Engineer: The target is a DUF4286 family protein from a Bacteroidales bacterium: MLLVNTTYHVAAQSETVWTEWVKQMYIPAVTDSALLVNPKLFRLLVDEEPETKHYALQFEVADLETLEAWFEATGKTLQHSMGQVFKEEVLGFTTLMEQQPL

The starting nanobody, numbered sequentially along its chain, is: QVQLQESGGGLVQAGGSLRLSCAASGRLHPGAPMGWFRQAPGKEREFVAAINPSIGYIKYVDSVKGRFTISRDNSKNTVYLEMNSLKPEDTAVYYCGAQKSDGLFIREPDDVDYWGQGTQVTVSS

Folding the sequences together gives this model.
């Protein structure tokens, strides 16, 4: 199981619109195929600049091949849509982490 | 506002080696995927290799597997292509490409948002 974590740098003036769009449009569209599951959205408590807010959005996916297939079928279009709506007001950076047994 | 600058091309004998570099300047996110494409005369630009170290992704076109190695200096937004065992059919203009932030994978020219100017690689027999 892999954790897909995207940290978003969100301009303060776009924060409310972006969080509503993510909850109402983005997350349902991402999870529709059931390839990415268990969405979690976090607000980072430490802000380096007053005009920028930081959020982490996480999903679970089985493996890198599944993530790539989802991206080609759906994810590329969704990321393009976010870029069209928010342009440079929202920038994301994705990391991929492997869950270790406990 | 991202500019990509390739270097390291040139003329080399078959069996030889070259190392290409591509330095990104401007506001390219450190985690943005980067890659290499090439275009031979009269042919379409084709995928060679791509890397996204933030997700552990490296991909090569089959014809260069085992001969070419892509790597990235995460601190400098610079991507490299080590080309070994070069063949005449590797002769092409090599282009560096990058995606905007929040991109994940590069596989085709349409996946690339920013292109470099290209560097010529010529492999003589």
């Amino acid at each position: 199981m892999l954790l897909v974590n995207t940290t978003y740098h969100v301009a303060a003036q776009s924060e409310t619109v972006w969080t509503e769009w993510v909850k109402q449009m983005y997350i349902p569209a991402v999870t529709d195929s059931a390839l990415l599951v268990n969405p979690k959205l976090f607000r980072l408590l430490v802000d380096e600049e007053p005009e920028t807010k930081h959020y982490a959005l996480q999903f679970e996916v089985a493996d890198l091949e599944t993530l790539e297939a989802w991206f080609e079928a759906t994810g590329k279009t969704l990321q393009h849509s976010m870029g069209q709506v928010f342009k440079e007001e929202v920038l994301g950076f994705t990391t991929l982490m492997e869950q270790q047994p406990l | 506002q991202v500019q990509l600058q390739e270097s390291g091309g040139g003329l080399v004998q078959a069996g030889g080696s070259l190392r290409l570099s591509c330095a990104a300047s401007g506001r390219l996110h450190p985690g943005a995927p980067m890659g290499w494409f090439r275009q031979a005369p009269g042919k379409e630009r084709e995928f060679v290799a791509a890397i996204n170290p933030s997700i552990g992704y490296i991909k090569y076109v089959d014809s260069v597997k085992g001969r070419f190695t892509i790597s990235r200096d995460n601190s400098k937004n610079t991507v490299y292509l080590e080309m070994n065992s070069l063949k005449p059919e590797d002769t092409a203009v090599y282009y560096c490409g990058a995606q905007k932030s929040d991109g994940l994978f590069i596989r085709e020219p349409d996946d690339v948002d920013y292109w470099g100017q290209g560097t010529q690689v010529t492999v003589s027999s």

Analyst: All structures and binding changes here are computational predictions, not experimental observations.

Engineer: Take S101Q+F105Y+D111S, in the binder's CDR3. S101 grazes target L91 and G92, F105 rests on target L64, L67, E68 and F71, and D111 forms a salt bridge with target K76, near like-charged E72. What happens?

Analyst: Predicted affinity falls, so the starting design remains the baseline. No reliable binding pose emerges, which leaves no contacts to interpret and no way to single out one mutation.

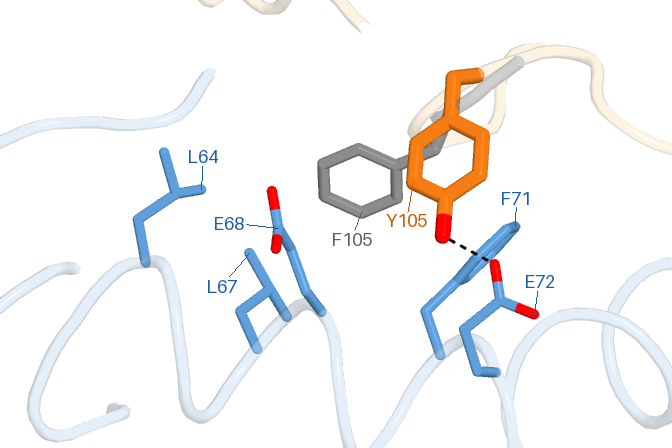
Binder F105Y beside target L64, L67, E68 and F71, with the old side chain gray, the new one orange and target residues blue. Dashes in these pictures mark polar contacts in a single prediction; the text counts only contacts that most of the models share.

Engineer: What about D102H? Binder D102 lies against target G92, hydrogen-bonding to it backbone to backbone, and its backbone also bonds to target Q79.

Analyst: Predicted affinity is about the same, and D102 stays. Histidine keeps both bonds and packs against target Y8, Q79 and M82, while binder K100 gains a salt bridge to target E88. Bonds made by the backbone probably help this position tolerate a different side chain.

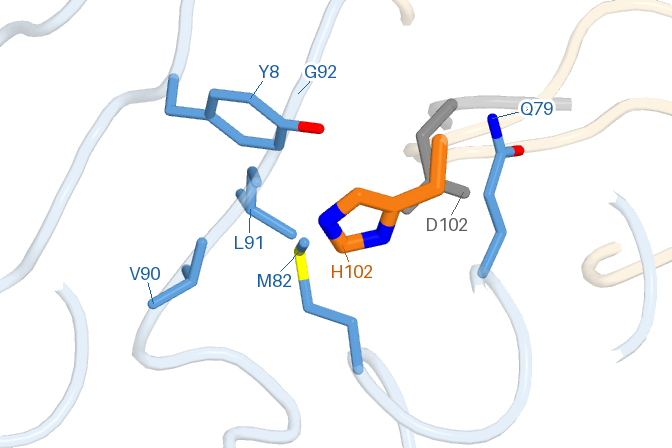
Binder D102H with target Y8, Q79, M82 and G92.

Engineer: And D102T, at that same spot beside target Q79 and G92?

Analyst: It scores level with the baseline and is not adopted. Threonine touches target Y8 and G92, keeping the G92 backbone bond but losing the one to Q79. Binder K100 again pairs with target E88, so gains and losses may cancel.

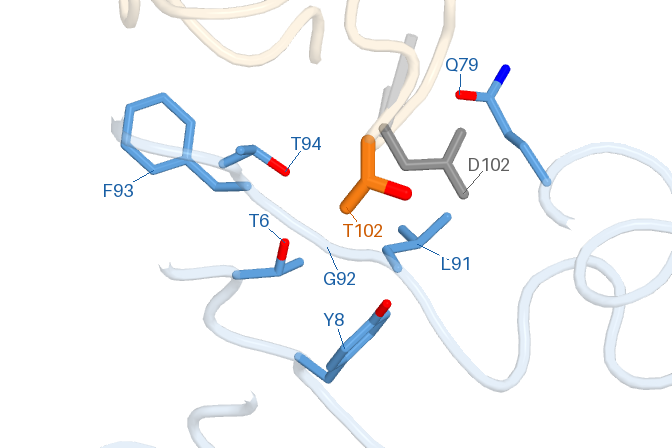
Binder D102T with target Y8, Q79 and G92.

Engineer: In CDR2, binder S54 touches target F93 and shares a backbone hydrogen bond with target L96. What does S54G do?

Analyst: The design is predicted to bind more tightly and becomes the baseline. Glycine keeps the L96 bond, binder I55 shifts from target T95 to T94, and binder K100 packs and forms a salt bridge with target E88. Binder D102 loses its bond to target Q79, and binder F105 its contact with target L67. Glycine's backbone freedom may let the loop settle more comfortably against the target strand.

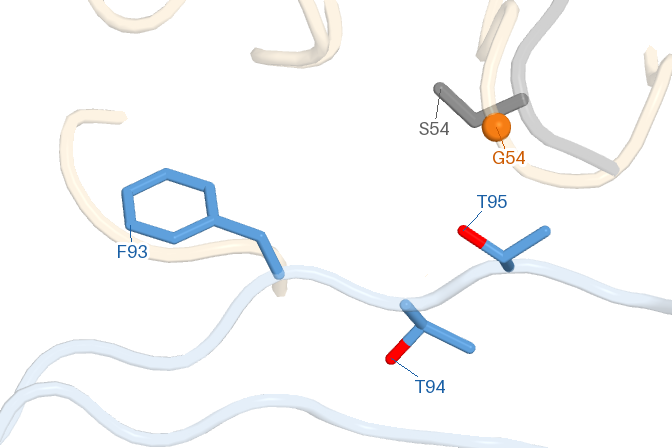
Binder S54G with target F93, T94 and T95.

Engineer: How does K100R+D102E+F105L fare? Binder K100 pairs with target E88, D102 now touches target F93 and bonds to the backbones of G92 and T94, and F105 lies on target E68 and F71.

Analyst: It scores far below the baseline. R100 keeps the salt bridge and adds target K87, and L105 retains the same partners, but E102 holds only the G92 backbone bond. Glutamate may be too long to bond with T94, and leucine may cover the helix less well than a ring, though these effects cannot be separated.

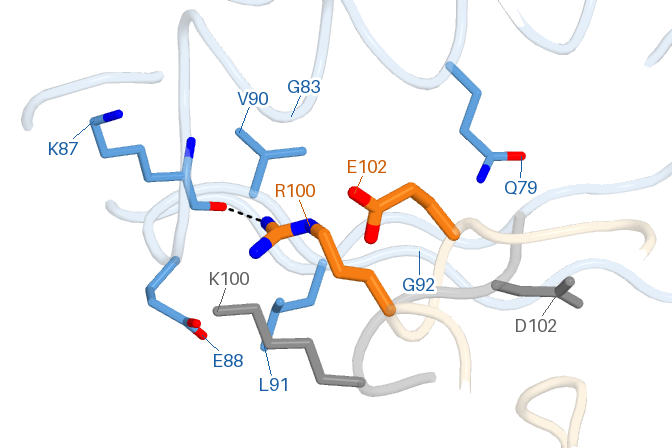
Binder D102E and K100R with target K87, E88 and G92.

Engineer: Consider K100N+S101L+D102L. Binder K100 and D102 start with those same contacts, while S101 sits against target L91 and bonds to the backbone of G92.

Analyst: Predicted affinity falls sharply. N100 loses the bridge to target E88. The leucines find partners, L101 at target Q79, G83 and L91, and L102 at target Y8 and M82, but neither bonds to G92. The added packing probably cannot replace the polar bonds that align this loop with the target strand.

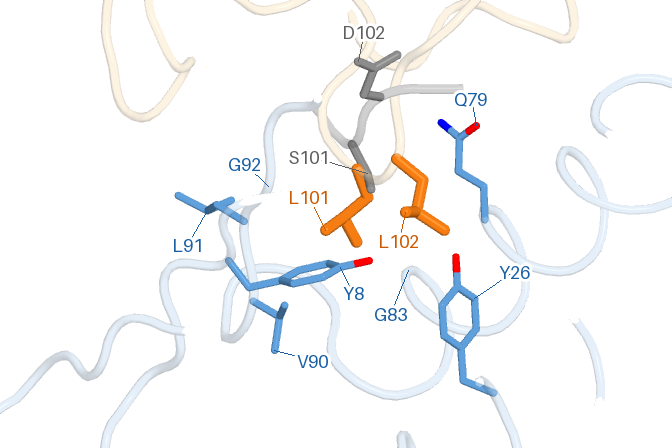
Binder D102L and S101L near target Y8, Q79, G83 and L91, with the old binder laid onto the new pose.

Engineer: Binder G103 only brushes target F71. What comes of G103F?

Analyst: It is predicted to be harmless but no real help, so the baseline keeps glycine. The ring lies against Q79 and H80 on a target helix, and the contacts do not explain why that brings no gain.

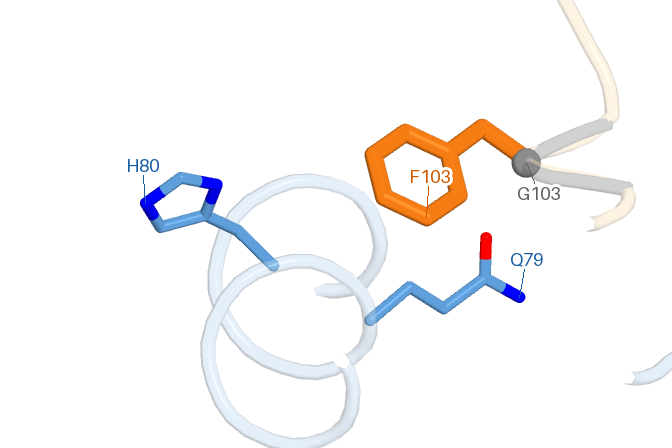
Binder G103F with target Q79 and H80.

Engineer: And G31I+Y57W+G103F? Binder G31, in CDR1, has no stable target contact, Y57 in CDR2 skims target L64 and E68, and G103 skims target F71.

Analyst: Predicted affinity rises, and all three mutations enter the baseline. I31 packs against target F93, W57 against L64, and F103 against Q79 and H80. Binder K100 also reaches target L91. Since G103F alone changes little, the new hydrophobic contacts at 31 or 57 probably contribute, perhaps in concert with it.

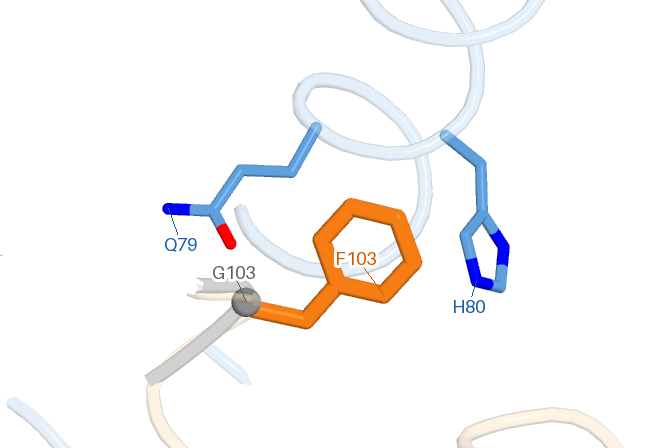
Binder G103F, one of the combined mutations, with target Q79 and H80.

Engineer: With binder W57 resting on target L64, what does W57N do?

Analyst: It is predicted to be harmful. Asparagine hardly reaches target L64 or E68. Binder I31 also loses target F93, and binder R107 loses its packing and salt bridge with target E72. A small polar side chain likely cannot cover the leucine as tryptophan does.

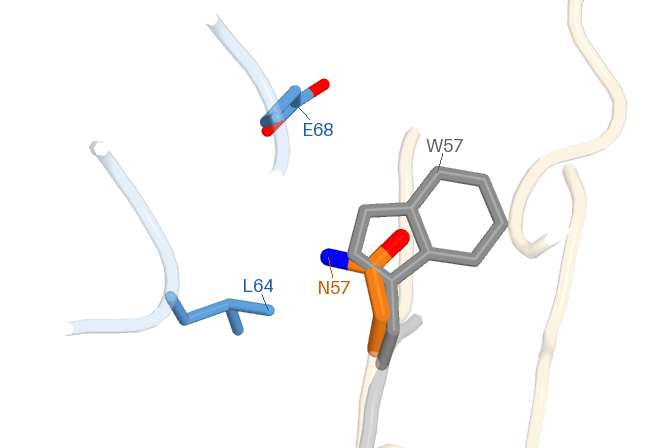
Binder W57N with target L64 and E68.

Engineer: What about F103E, replacing the binder ring that lies on target Q79 and H80?

Analyst: The design is predicted to bind more weakly. Glutamate makes only glancing contact with target F71 and Q79. Glycine scores like phenylalanine in the earlier comparison, so the cost may come from placing an unpaired charge at the interface as much as from removing the ring.

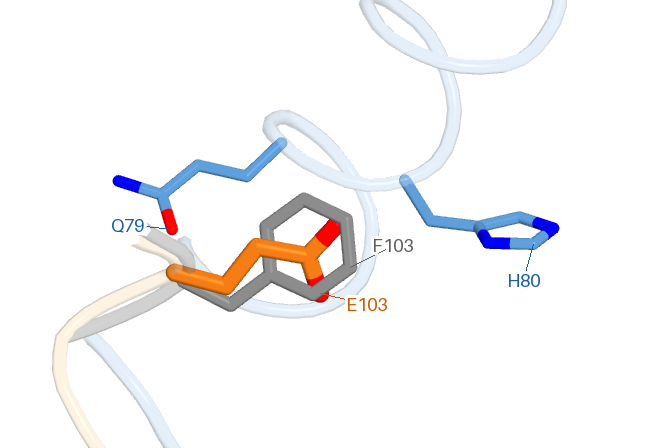
Binder F103E with target Q79 and H80.

Engineer: Take I31H+F105W+D111M. Binder I31 touches target F93, F105 touches target E68 and F71, and D111 pairs with target K76.

Analyst: It scores far below the baseline. H31 scarcely meets F93, W105 keeps E68 but not F71, and M111 cannot form a salt bridge. Binder G54 loses its bond to target L96, and binder K59 replaces R107 in pairing with target E68. Such scattered changes suggest a shifted interface, with no single mutation clearly responsible.

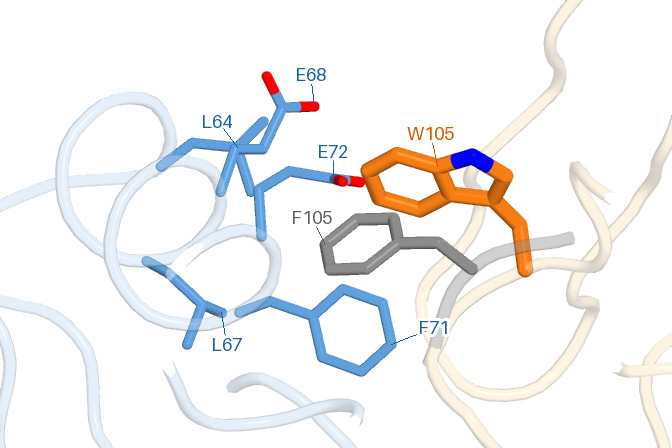
Binder F105W with target L64, L67, E68, F71 and E72.

Engineer: How about G54S+F103G+R107G? Binder G54 bonds to the backbone of target L96, F103 covers target Q79 and H80, and R107 packs and forms salt bridges with target E68 and E72.

Analyst: This design is predicted to bind much more weakly. S54 bonds to the backbone of target T94 instead, G103 just grazes Q79, and G107 has no lasting contact. Binder K59 picks up target E68, but binder I31, I55 and K100 all lose packing. Removing arginine from the acidic helix is plausibly costly, though the design also undoes the helpful S54G.

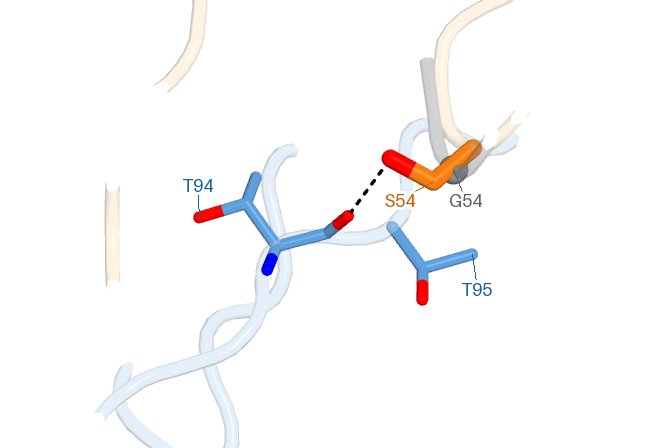
Binder G54S with target T94 and T95.

Engineer: Binder L104 nestles among target F71, Q79 and T94. What does L104F give?

Analyst: Predicted affinity falls. Phenylalanine keeps those partners and adds target V4, L67 and W70, while binder K100 loses target L91. The contacts alone do not explain the drop, but the larger ring may crowd a space between helix and strand that leucine already fits.

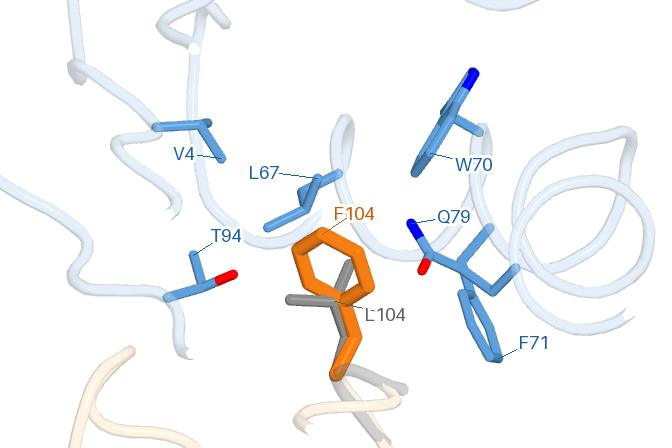
Binder L104F with target V4, L67, W70, F71, Q79 and T94.

Engineer: And S101F+E108D+D111N? Binder S101 touches target L91 and bonds to the G92 backbone, while E108 and D111 both form salt bridges with target K76.

Analyst: It scores far below the baseline, and its placement on the target is too uncertain to read contacts from. Chemically, position 101 trades its hydroxyl for bulk, 108 gets shorter and 111 loses its charge. Any of these could contribute.

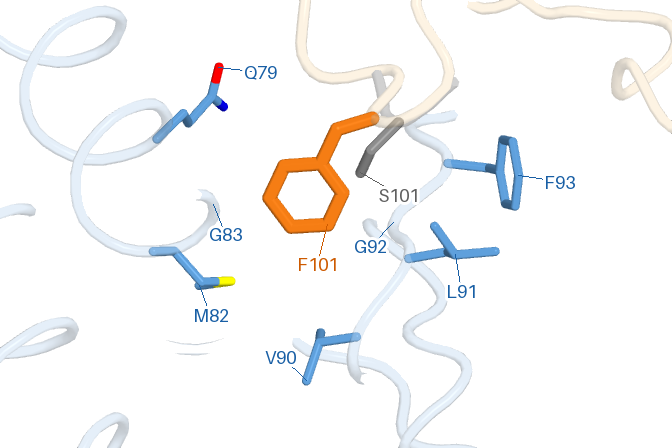
Binder S101F with target Q79, M82, L91 and G92.

Engineer: What happens with A32F+F103K+F105L? Binder A32 lightly touches target F93, F103 sits on target Q79 and H80, and F105 on target E68 and F71.

Analyst: Predicted affinity falls steeply, again without a dependable pose. Removing both aromatic rings from the helical surface may be costly. Both designs containing F105L fare badly, but each carries other mutations, so its own effect is unresolved.

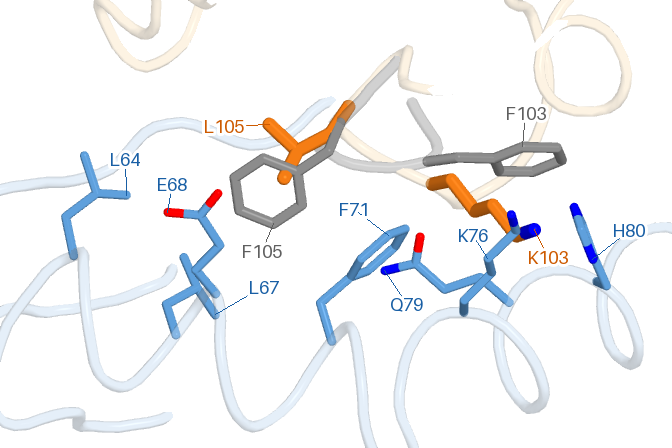
Binder F105L and F103K near target E68, F71, Q79 and H80, with the variant laid onto the earlier design's pose.

Engineer: Back at binder W57, which covers target L64, how does W57M do?

Analyst: It is predicted to bind more weakly. Methionine leaves L64 and only brushes target E68. Binder K59 gains a salt bridge to E68, while binder K100 and R107 lose packing with target L91 and E72, respectively. Alongside the tyrosine and asparagine results, this suggests that tryptophan's broad ring matters more than hydrophobicity alone.

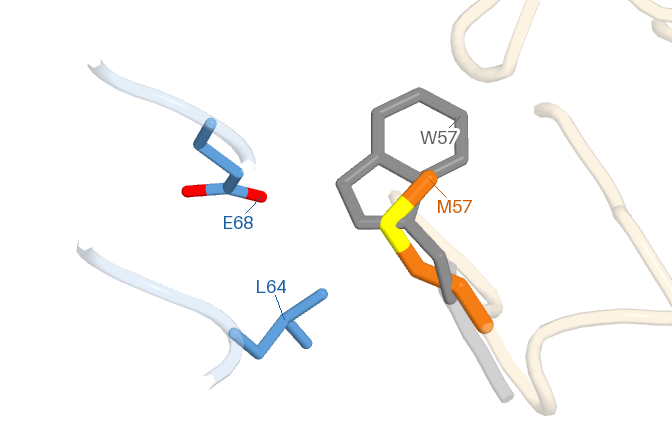
Binder W57M with target L64 and E68.

Engineer: Binder Q99, in CDR3, has no consistent contact with the target. What does Q99V do?

Analyst: It scores above the baseline and replaces it. Valine makes no stable contact either, but its neighbours rearrange. Binder D102 gains a hydrogen bond to target Q79 and packing with G92 at the expense of contacts with F93 and the T94 backbone, and binder F103 reaches target F71. The effect is presumably indirect, with the branched side chain helping to shape the loop.

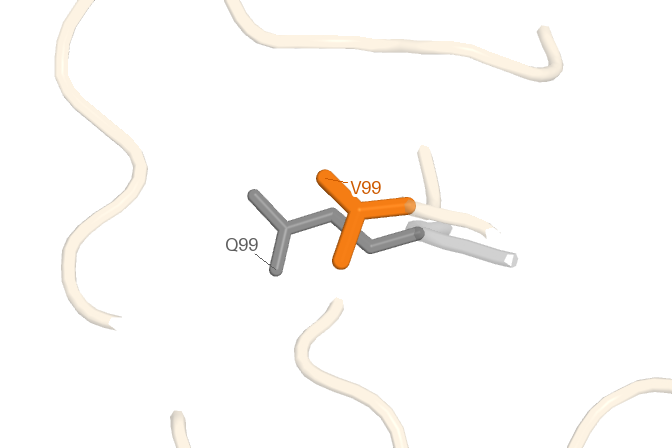
Binder Q99V, with no target residue close enough to be drawn.

Engineer: And D110S? Binder D110, also in CDR3, likewise has no regular partner on the target.

Analyst: Predicted affinity is essentially unchanged, and D110 stays. Serine does not engage the target either, so this charge probably matters little to the interface.

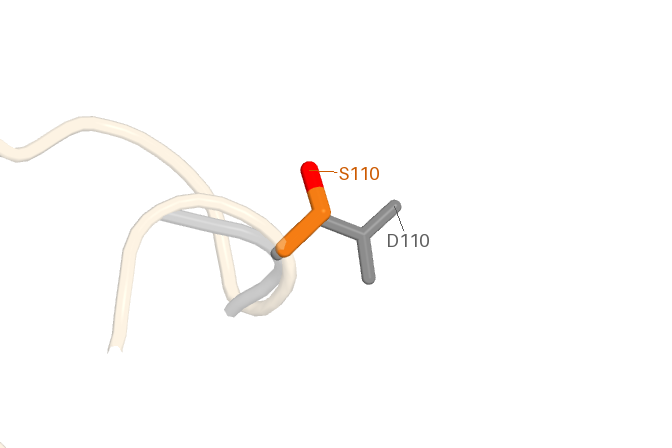
Binder D110S, with no target residue near enough to show.

Engineer: Which design is best overall?

Analyst: The one carrying G31I+S54G+Y57W+Q99V+G103F. It is predicted to bind far more tightly than the starting nanobody, with moderate confidence in its modelled interface. Its sequence is: QVQLQESGGGLVQAGGSLRLSCAASGRLHPIAPMGWFRQAPGKEREFVAAINPGIGWIKYVDSVKGRFTISRDNSKNTVYLEMNSLKPEDTAVYYCGAVKSDFLFIREPDDVDYWGQGTQVTVSS

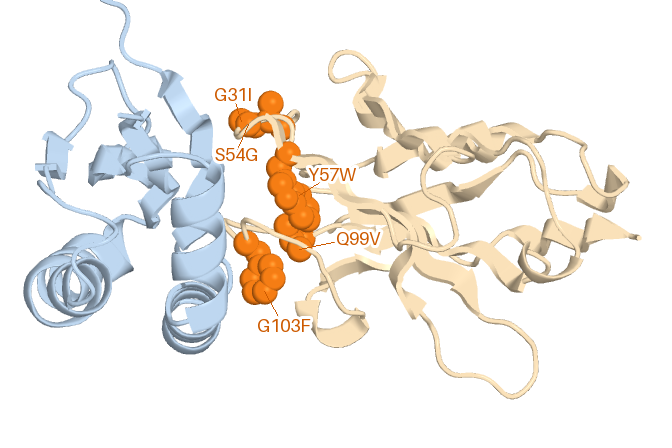
The whole final complex, with the target pale blue, the binder pale orange and side chains that differ from the start as orange spheres.

Engineer: So what does this target want from a binder?

Analyst: Along the target strands, the predictions favor backbone hydrogen bonds flanked by packing. Glycine at binder 54 bonds to target L96, binder I55 lies on target T94 and L96, and binder H29 on target F93. Small polar residues at binder 101 and 102 hold target G92, though 102 also tolerates histidine or threonine.

On the helices, they favor hydrophobic side chains of the fitting size: tryptophan at binder 57 over target L64, leucine at binder 104 among target L67, F71 and T94, and phenylalanine at binder 105 across target L64, L67, E68 and F71. The best design also matches charges, with binder R107 facing target E68, and binder E108 and D111 facing target K76, although these positions and 105 change only in combinations. Valine at binder 99 appears to help from outside the interface, while the separate benefits of binder I31 and F103 are less certain.

The predictions disfavor enlarging binder 104 to phenylalanine, shrinking 57, or putting glutamate at 103, as well as combinations that strip away the salt bridges or the bonds to target G92. Extra contacts alone do not ensure higher predicted affinity.